Client: My target is the flagellar basal body rod protein FlgC from Armatimonas sp.: MSITSLRISGSGLTAERARLDAISRNIANVETTRRADGQPGPYLRQSVPFEAITSENGQLGGVKVLETIEFSEKDKPLKEVFMPGHVHADRKTGILKLPNVDIIEEMVDMIAATRAYEANIGAANATKSMIAHAIELGRL

My starting design is an 85-residue minibinder: DDAEEVIAKISKKIEKEFLKILKPAKKNKKISKKELKELLKAAKKLKKAAKDMADDDDDDDDGGLEFLIMMAAILIKLAKKLMKS

Predicted starting complex, target first:
Amino acid sequence: MSITSLRISGSGLTAERARLDAISRNIANVETTRRADGQPGPYLRQSVPFEAITSENGQLGGVKVLETIEFSEKDKPLKEVFMPGHVHADRKTGILKLPNVDIIEEMVDMIAATRAYEANIGAANATKSMIAHAIELGRL
Amino acid sequence: DDAEEVIAKISKKIEKEFLKILKPAKKNKKISKKELKELLKAAKKLKKAAKDMADDDDDDDDGGLEFLIMMAAILIKLAKKLMKS
Repeated sequence: MSITSLRISGSGLTAERARLDAISRNIANVETTRRADGQPGPYLRQSVPFEAITSENGQLGGVKVLETIEFSEKDKPLKEVFMPGHVHADRKTGILKLPNVDIIEEMVDMIAATRAYEANIGAANATKSMIAHAIELGRL
Repeated sequence: DDAEEVIAKISKKIEKEFLKILKPAKKNKKISKKELKELLKAAKKLKKAAKDMADDDDDDDDGGLEFLIMMAAILIKLAKKLMKS
């Protein structure tokens, strides 16, 4: 019976839900020109990276969700649109800076999250079935 | 029939509709508002079905259902945003 399978499945589901949270925030803020946290400029795209947890024998022990990161302007350029009537548009050029969020990229990330979820659900269900059968055999 | 079969059918339709939107969007082609409305309808049905099943199941396998509820909510938001563009 492998405890490692249960941990990978559980931490994978946690990681994919955290990834969906970041996707949701990016979509909700795709046109947010000023951040609520007082930082200058528009909302910056967020991502949730994660790292594999390695067991003592080098075998994969699970997935650790790392802290949410923001993509700075240097990492991912802001979108620029001509919108001189907007209160946050540059008065000289009429250019409005929008978040570095691309809806298409978020859609692609959702596919990746869904596929990881399906794999984790399959692994978790198989492990649960094996544990349930072992318990039944042990009961008498 | 049962809730799992309903969720599976809706999820399959969502994948189909999602790809009909994603493929032209990746090629900078116009996205059909008809396809966006179909995705919105399917996502709302998925969200309701997954929530109903989660309530009935009472903490058994909620991680999988919670993922589906979150995904459906995001798809609803996405479809609405794209229809306004």

Where does it sit?

Consultant: Binder helices 1 and 3 lie against the target's helices. Helix 1 meets target I104, M107, V108 and I111, while helix 3 covers target L20, I27, M110 and Y117, along with polar neighbors such as R17, D21 and S24. All structures and binding effects here are computed, and none has been tested experimentally.

Client: What do L22→I and L78→T do to the binder?

Consultant: L22 rests on target M107 and V108, and L78 on M107. Predicted affinity is essentially unchanged, so the starting design remains the parent, the best design so far. I22 trades target V108 for I111, and T78 touches target I27 and M107. Both retain M107, which may explain the tolerance.

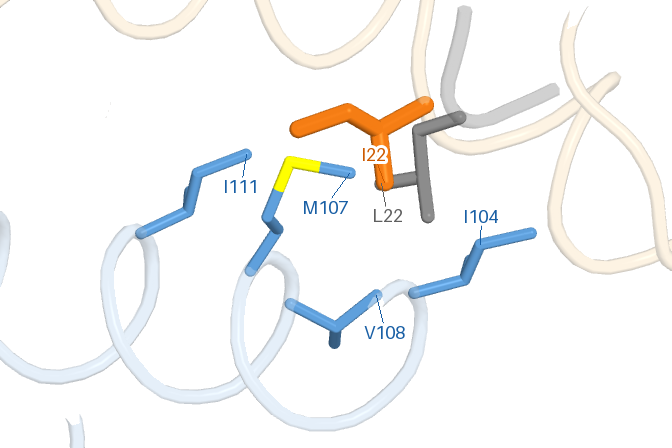
L22→I near target M107, V108 and I111, with the old side chain gray, the new one orange and target residues blue. These views use one predicted model apiece and draw its polar contacts as dashes; only those that persist from model to model count as bonds in the text.

Client: How about D60→E, I74→V and K77→T?

Consultant: D60, in a loop, grazes target K128. I74 contacts target L20, S24 and M110, while K77 hydrogen-bonds to S24 and lies against I27 and A28. This variant is predicted to bind worse and is dropped. The binder shifts, V74 keeps only M110, and E60 and T77 have no lasting partners. Shortening two helix 3 side chains probably leaves this patch poorly covered.

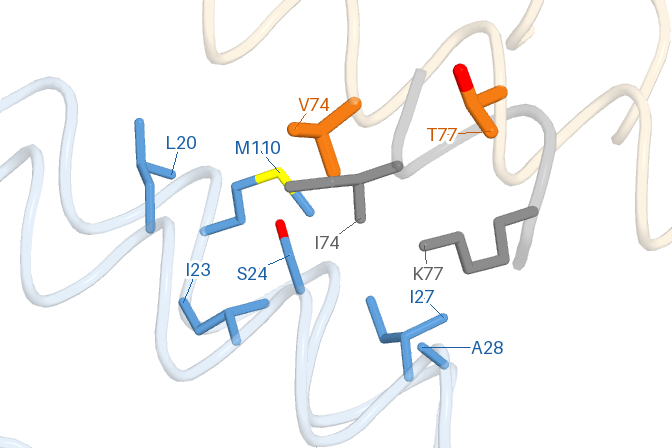
I74→V and K77→T beside target L20, S24, I27, A28 and M110.

Client: And M71→A alone?

Consultant: M71, on helix 3, only brushes target L20, M110 and T114. The calculation favors alanine, and this variant becomes the parent. A71 still makes little contact, but binder S11 now touches target Y117 and hydrogen-bonds to E118, and binder F18 moves from target M107 to M110. Removing bulk may let helix 1 settle more comfortably.

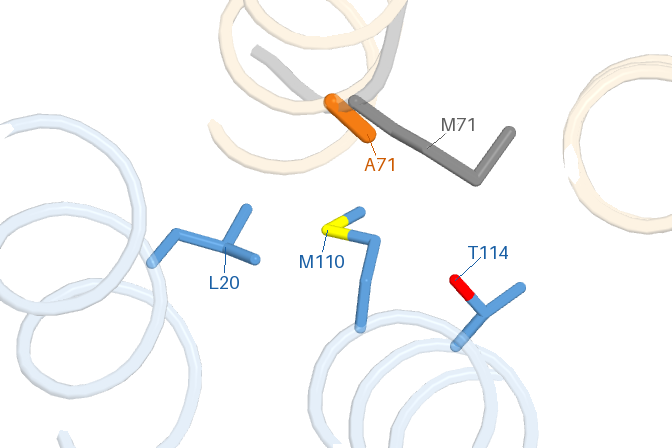
M71→A with target L20, M110 and T114.

Client: What happens with L78→M?

Consultant: In this parent, L78 touches target I27 and M107. Predicted affinity decreases, so leucine stays. M78 additionally reaches target I103, E106 and M110, but the binder moves and its S11 loses target Y117 and E118. In this background, the local gain seems to cost contacts at the other end of the interface.

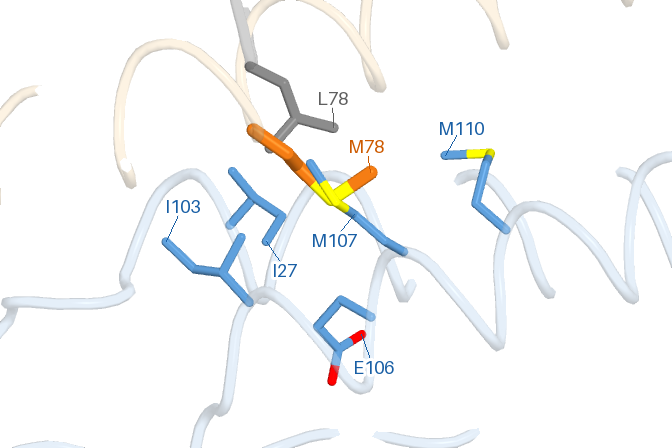
L78→M among target I27, I103, E106, M107 and M110.

Client: What about F18→L with M70→Q?

Consultant: F18, on helix 1, sits against target M110 and I111, and M70, on helix 3, against target R17, L20 and D21. The pair is superior by the score, and both changes are carried forward. L18 keeps the same hydrophobic partners, while Q70 hydrogen-bonds to D21. An amide plausibly suits that charged edge, though either change could be responsible.

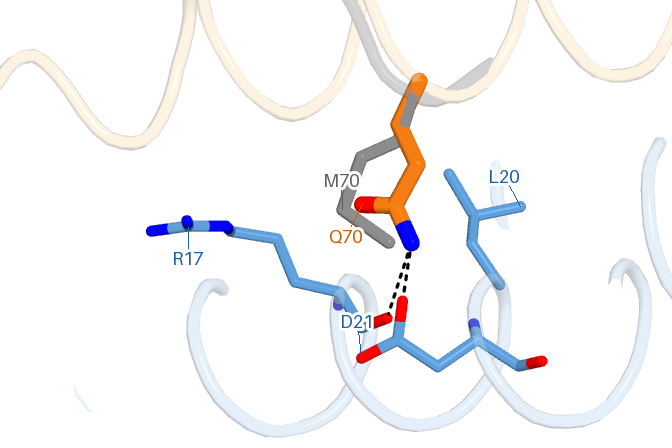
M70→Q beside target R17, L20 and D21.

Client: How do E4→H, S11→M and Q70→S fare?

Consultant: Each old residue makes a hydrogen bond: E4 to target N125, S11 to target E118, and Q70 to target D21. The variant is inferior by the score, and the parent stands. H4 keeps its bond, but M11 lies on target Y117 and E118 without one, and S70 merely skims target L20. The lost polar contacts are a likely cause, with serine perhaps too short to reach D21.

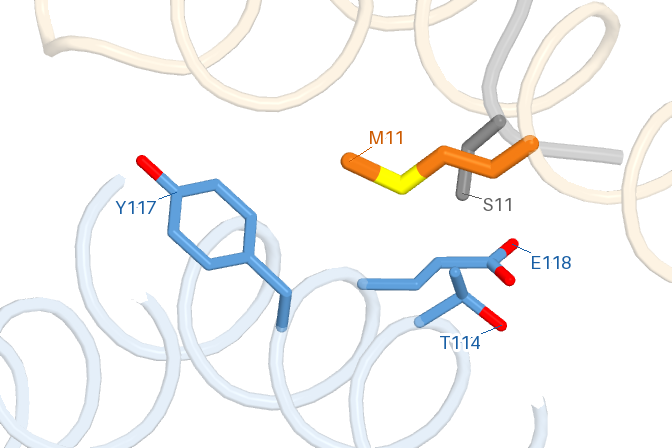
S11→M near target T114, Y117 and E118.

Client: Suppose the changes are L18→E, F67→I and K81→Q?

Consultant: L18 contacts target M110 and I111. F67 nestles among target E16, R17, L20, A113, T114 and Y117, and K81 meets target I27, A28 and V30. Predicted affinity decreases sharply, so none is kept. In a shifted pose, E18 forms a salt bridge with target R115, I67 retains only R17, L20 and Y117, and Q81 has no stable contact. The salt bridge apparently cannot repay so much lost packing.

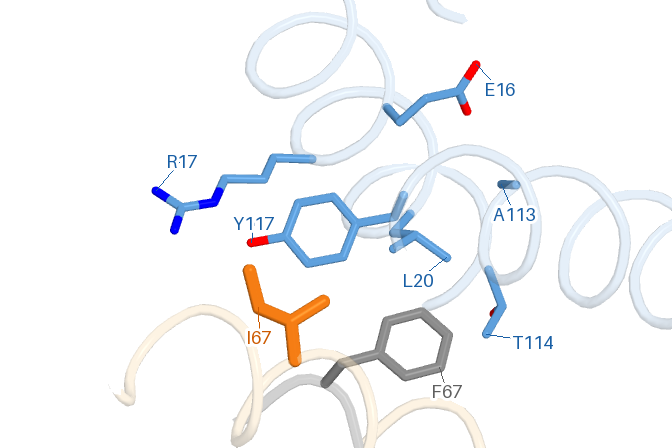
F67→I among target E16, R17, L20, A113, T114 and Y117.

Client: And L18→Q by itself?

Consultant: This replaces the same leucine on target M110 and I111. The variant is predicted to bind far worse, and L18 stays. No reliable bound arrangement emerges, so Q18's contacts are unknown. Since glutamine is similar in size but polar, the likely lesson is that this spot needs a hydrophobic side chain.

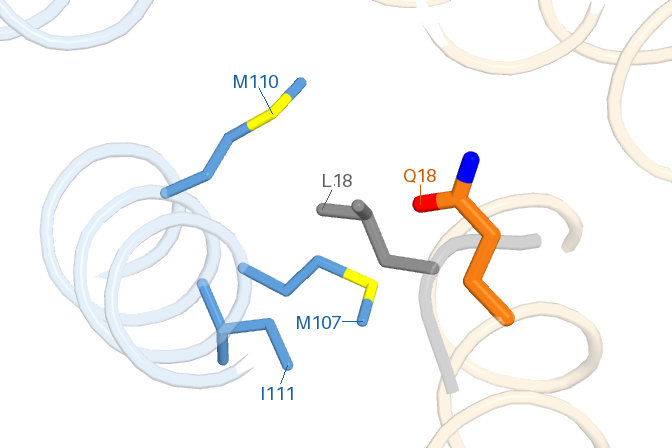
L18→Q, with the variant laid onto the parent's pose, near target M107, M110 and I111.

Client: What does I7→N do?

Consultant: I7, early in helix 1, leans on target Y117. The calculation disfavors the change, so it is discarded. N7 finds no consistent partner, the binder moves, and its E15 loses a salt bridge to target R115. A nonpolar contact with the tyrosine ring may help position the whole helix.

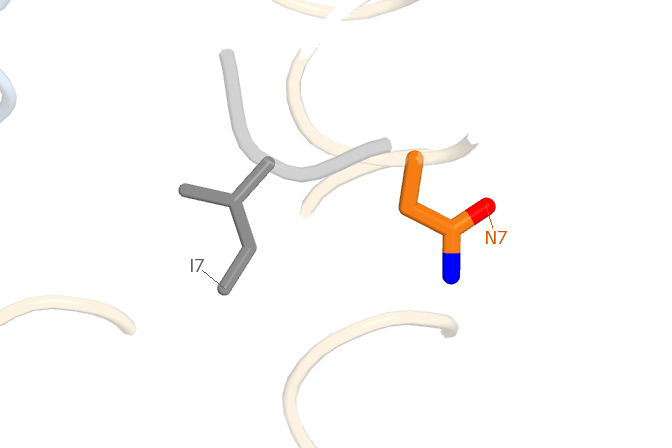
I7→N, with the parent laid onto the variant's pose.

Client: How about E15→L, A25→L and I74→R?

Consultant: E15 pairs with target R115, though it also lies near the like-charged E118. A25 touches target I104, and I74 contacts target L20, I23, S24 and M110. This variant is far inferior by the score and is set aside. Its placement is too uncertain to read contacts from. Arginine on a mostly hydrophobic patch is one suspect, but the missing salt bridge or extra bulk at binder position 25 could also matter.

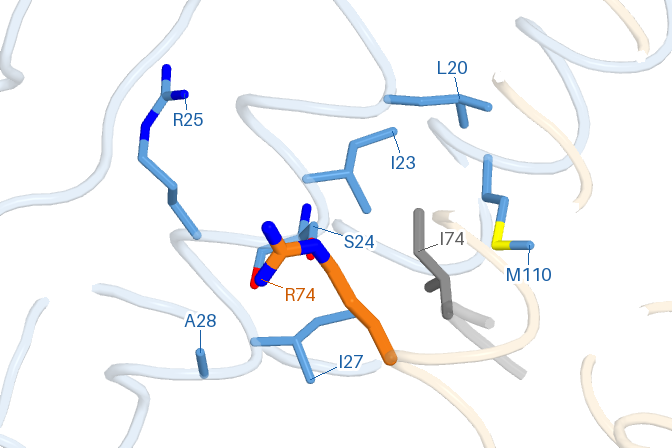
I74→R, with the variant laid onto the parent's pose, near target L20, I23, S24 and M110.

Client: What about reversing a charge with K26→E?

Consultant: K26, on helix 1, makes only glancing contact with target I104. Predicted affinity stays about level, and the parent is retained. E26 is just as marginal, which suggests that charge matters little here.

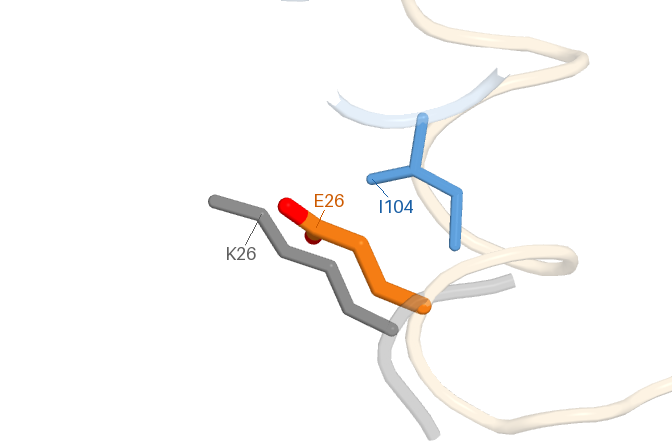
K26→E beside target I104.

Client: And E4→V?

Consultant: E4 touches and hydrogen-bonds to target N125. The calculation has no clear preference, so E4 remains. V4 rests against target L6 and N125 without the bond, which may be dispensable or offset by the new packing.

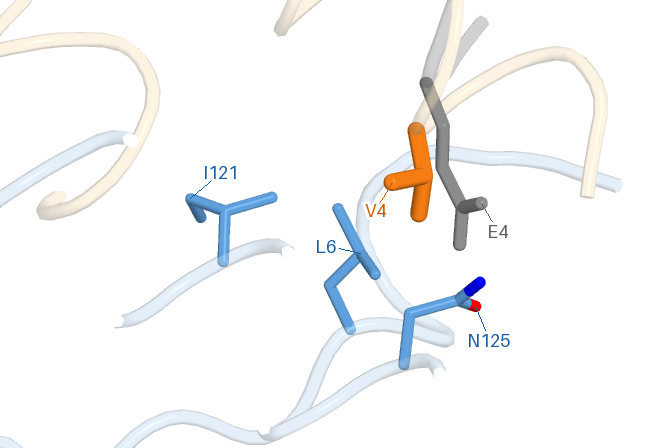
E4→V near target L6, I121 and N125.

Client: What comes of K12→R, E15→F and L19→I?

Consultant: On helix 1, K12 and E15 form salt bridges with target E118 and R115 respectively, and L19 contacts target I111. The calculation strongly disfavors this set, leaving the parent in place. R12 disengages, F15 lies over target T114, R115 and E118, and I19 meets I111 and R115. The binder also shifts, taking its I7 and S11 off target Y117. Losing both salt bridges may put the helix out of register.

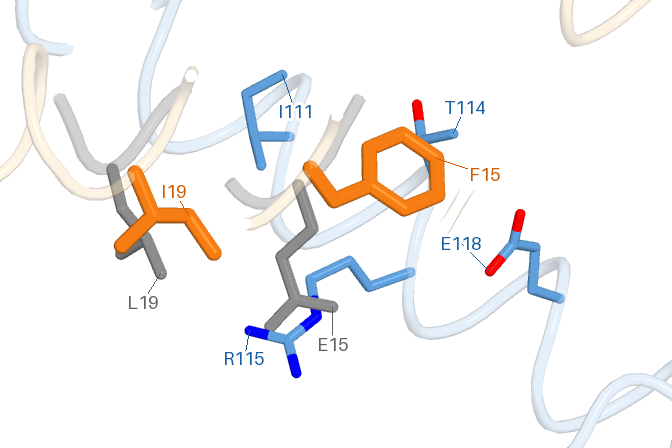
E15→F and L19→I, with the parent laid onto the variant's pose, near target I111, T114, R115 and E118.

Client: And E4→D, L68→D and A71→T?

Consultant: E4 bonds to target N125, L68 rests on target Y117, and A71 lightly touches target L20 and M110. The variant is predicted to bind much worse and is not kept. In its altered pose, D4 loses contact and D68 lies near target E118, although T71 meets M110 and hydrogen-bonds to target T114. Trading a hydrophobic contact for repulsion between acids is a plausible cause, but it is not isolated.

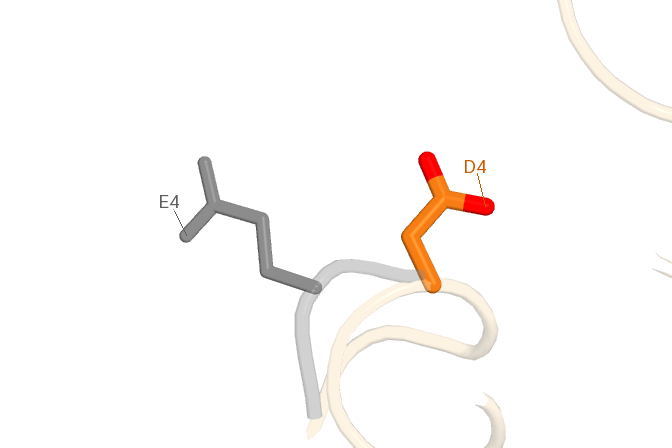
E4→D, with the parent laid onto the variant's pose.

Client: What if E4→Q and E66→Q neutralize two acids?

Consultant: E4 has its bond to target N125, and E66, on helix 3, lies against target R17. By the score this is roughly a tie, so the parent continues. Both glutamines preserve those contacts, suggesting that neither depends on a negative charge.

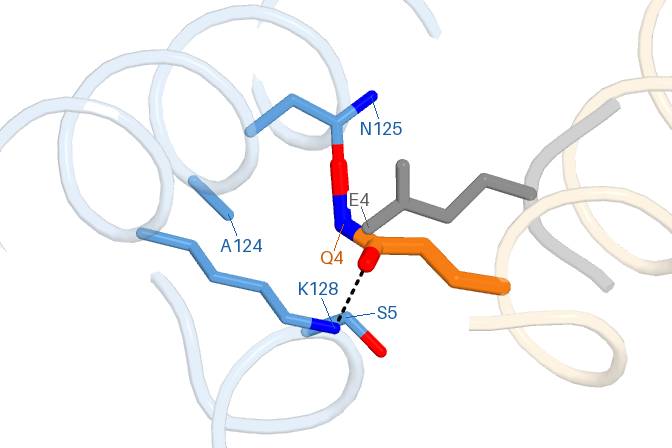
E4→Q near target S5, A124, N125 and K128.

Client: How do S11→N, L22→I and L78→M fare together?

Consultant: S11 touches target Y117 and bonds to E118, L22 contacts target M107 and V108, and L78 meets target I27 and M107. Predicted affinity increases, and all three changes are adopted. N11 hydrogen-bonds to the backbone of target T114 while keeping Y117. I22 adds target I111, and M78 adds target I103, E106 and M110.

L78→M alone is disfavored in an earlier parent, where S11 loses its contacts. Here N11 may secure that end while methionine fills the other. However, binder positions 18, 22 and 70 also differ, so no single change can take the credit.

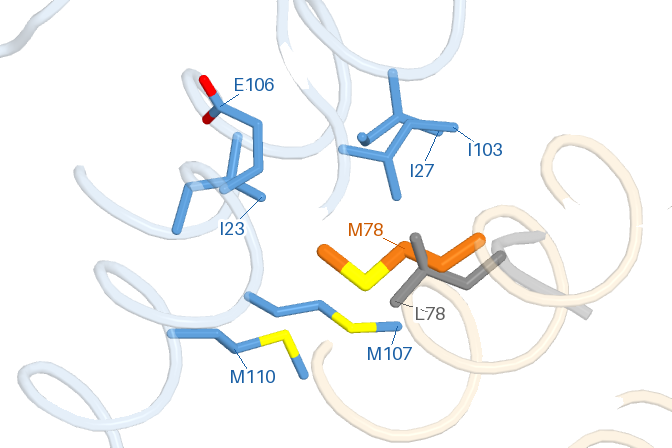
L78→M among target I23, I27, I103, E106, M107 and M110.

Client: Which design is best overall?

Consultant: That variant, which carries S11→N, F18→L, L22→I, M70→Q, M71→A and L78→M and is predicted to bind far better than the start, with a confidently modeled interface. Its sequence is: DDAEEVIAKINKKIEKELLKIIKPAKKNKKISKKELKELLKAAKKLKKAAKDMADDDDDDDDGGLEFLIQAAAILIKMAKKLMKS

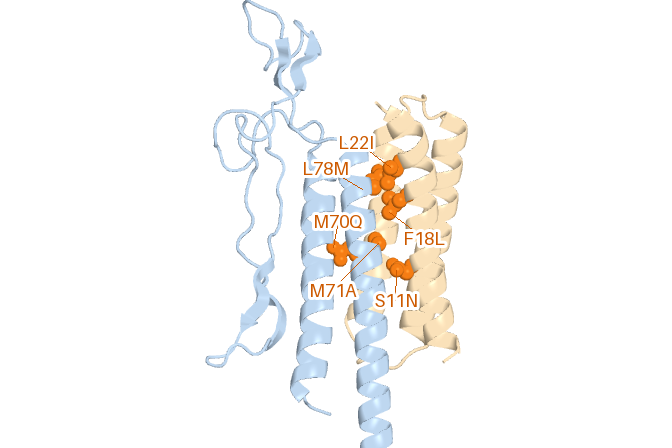
The final complex, with the target pale blue, the binder pale orange and side chains that differ from the start as orange spheres.

Client: So what does this target want from a binder?

Consultant: The predictions favor a hydrophobic face built from two helices. On helix 1, binder L18, L19 and I22 cover the patch around target M107, M110 and I111, and binder I7 meets target Y117. Single changes give the clearest support for nonpolar residues at 7 and 18. On helix 3, they favor a small alanine over methionine at 71. Grouped changes suggest keeping aromatic F67 across both target helices, L68 on target Y117, and I74 on target L20 and M110. Methionine at 78 appears to depend on its background.

Around that face, the favored design has polar partners: binder N11 for the backbone of target T114, binder E15 for target R115, and binder Q70 and K77 for target D21 and S24. Binder positions 4, 26 and 66 tolerate some variation.

The predictions argue against polar replacements at 7 and 18 and, less directly, against charges at 68 and 74, smaller side chains at 67, 70, 74 and 77, or giving up the salt bridge at 15. They also warn against adding contacts at one end of the interface if the other end lets go.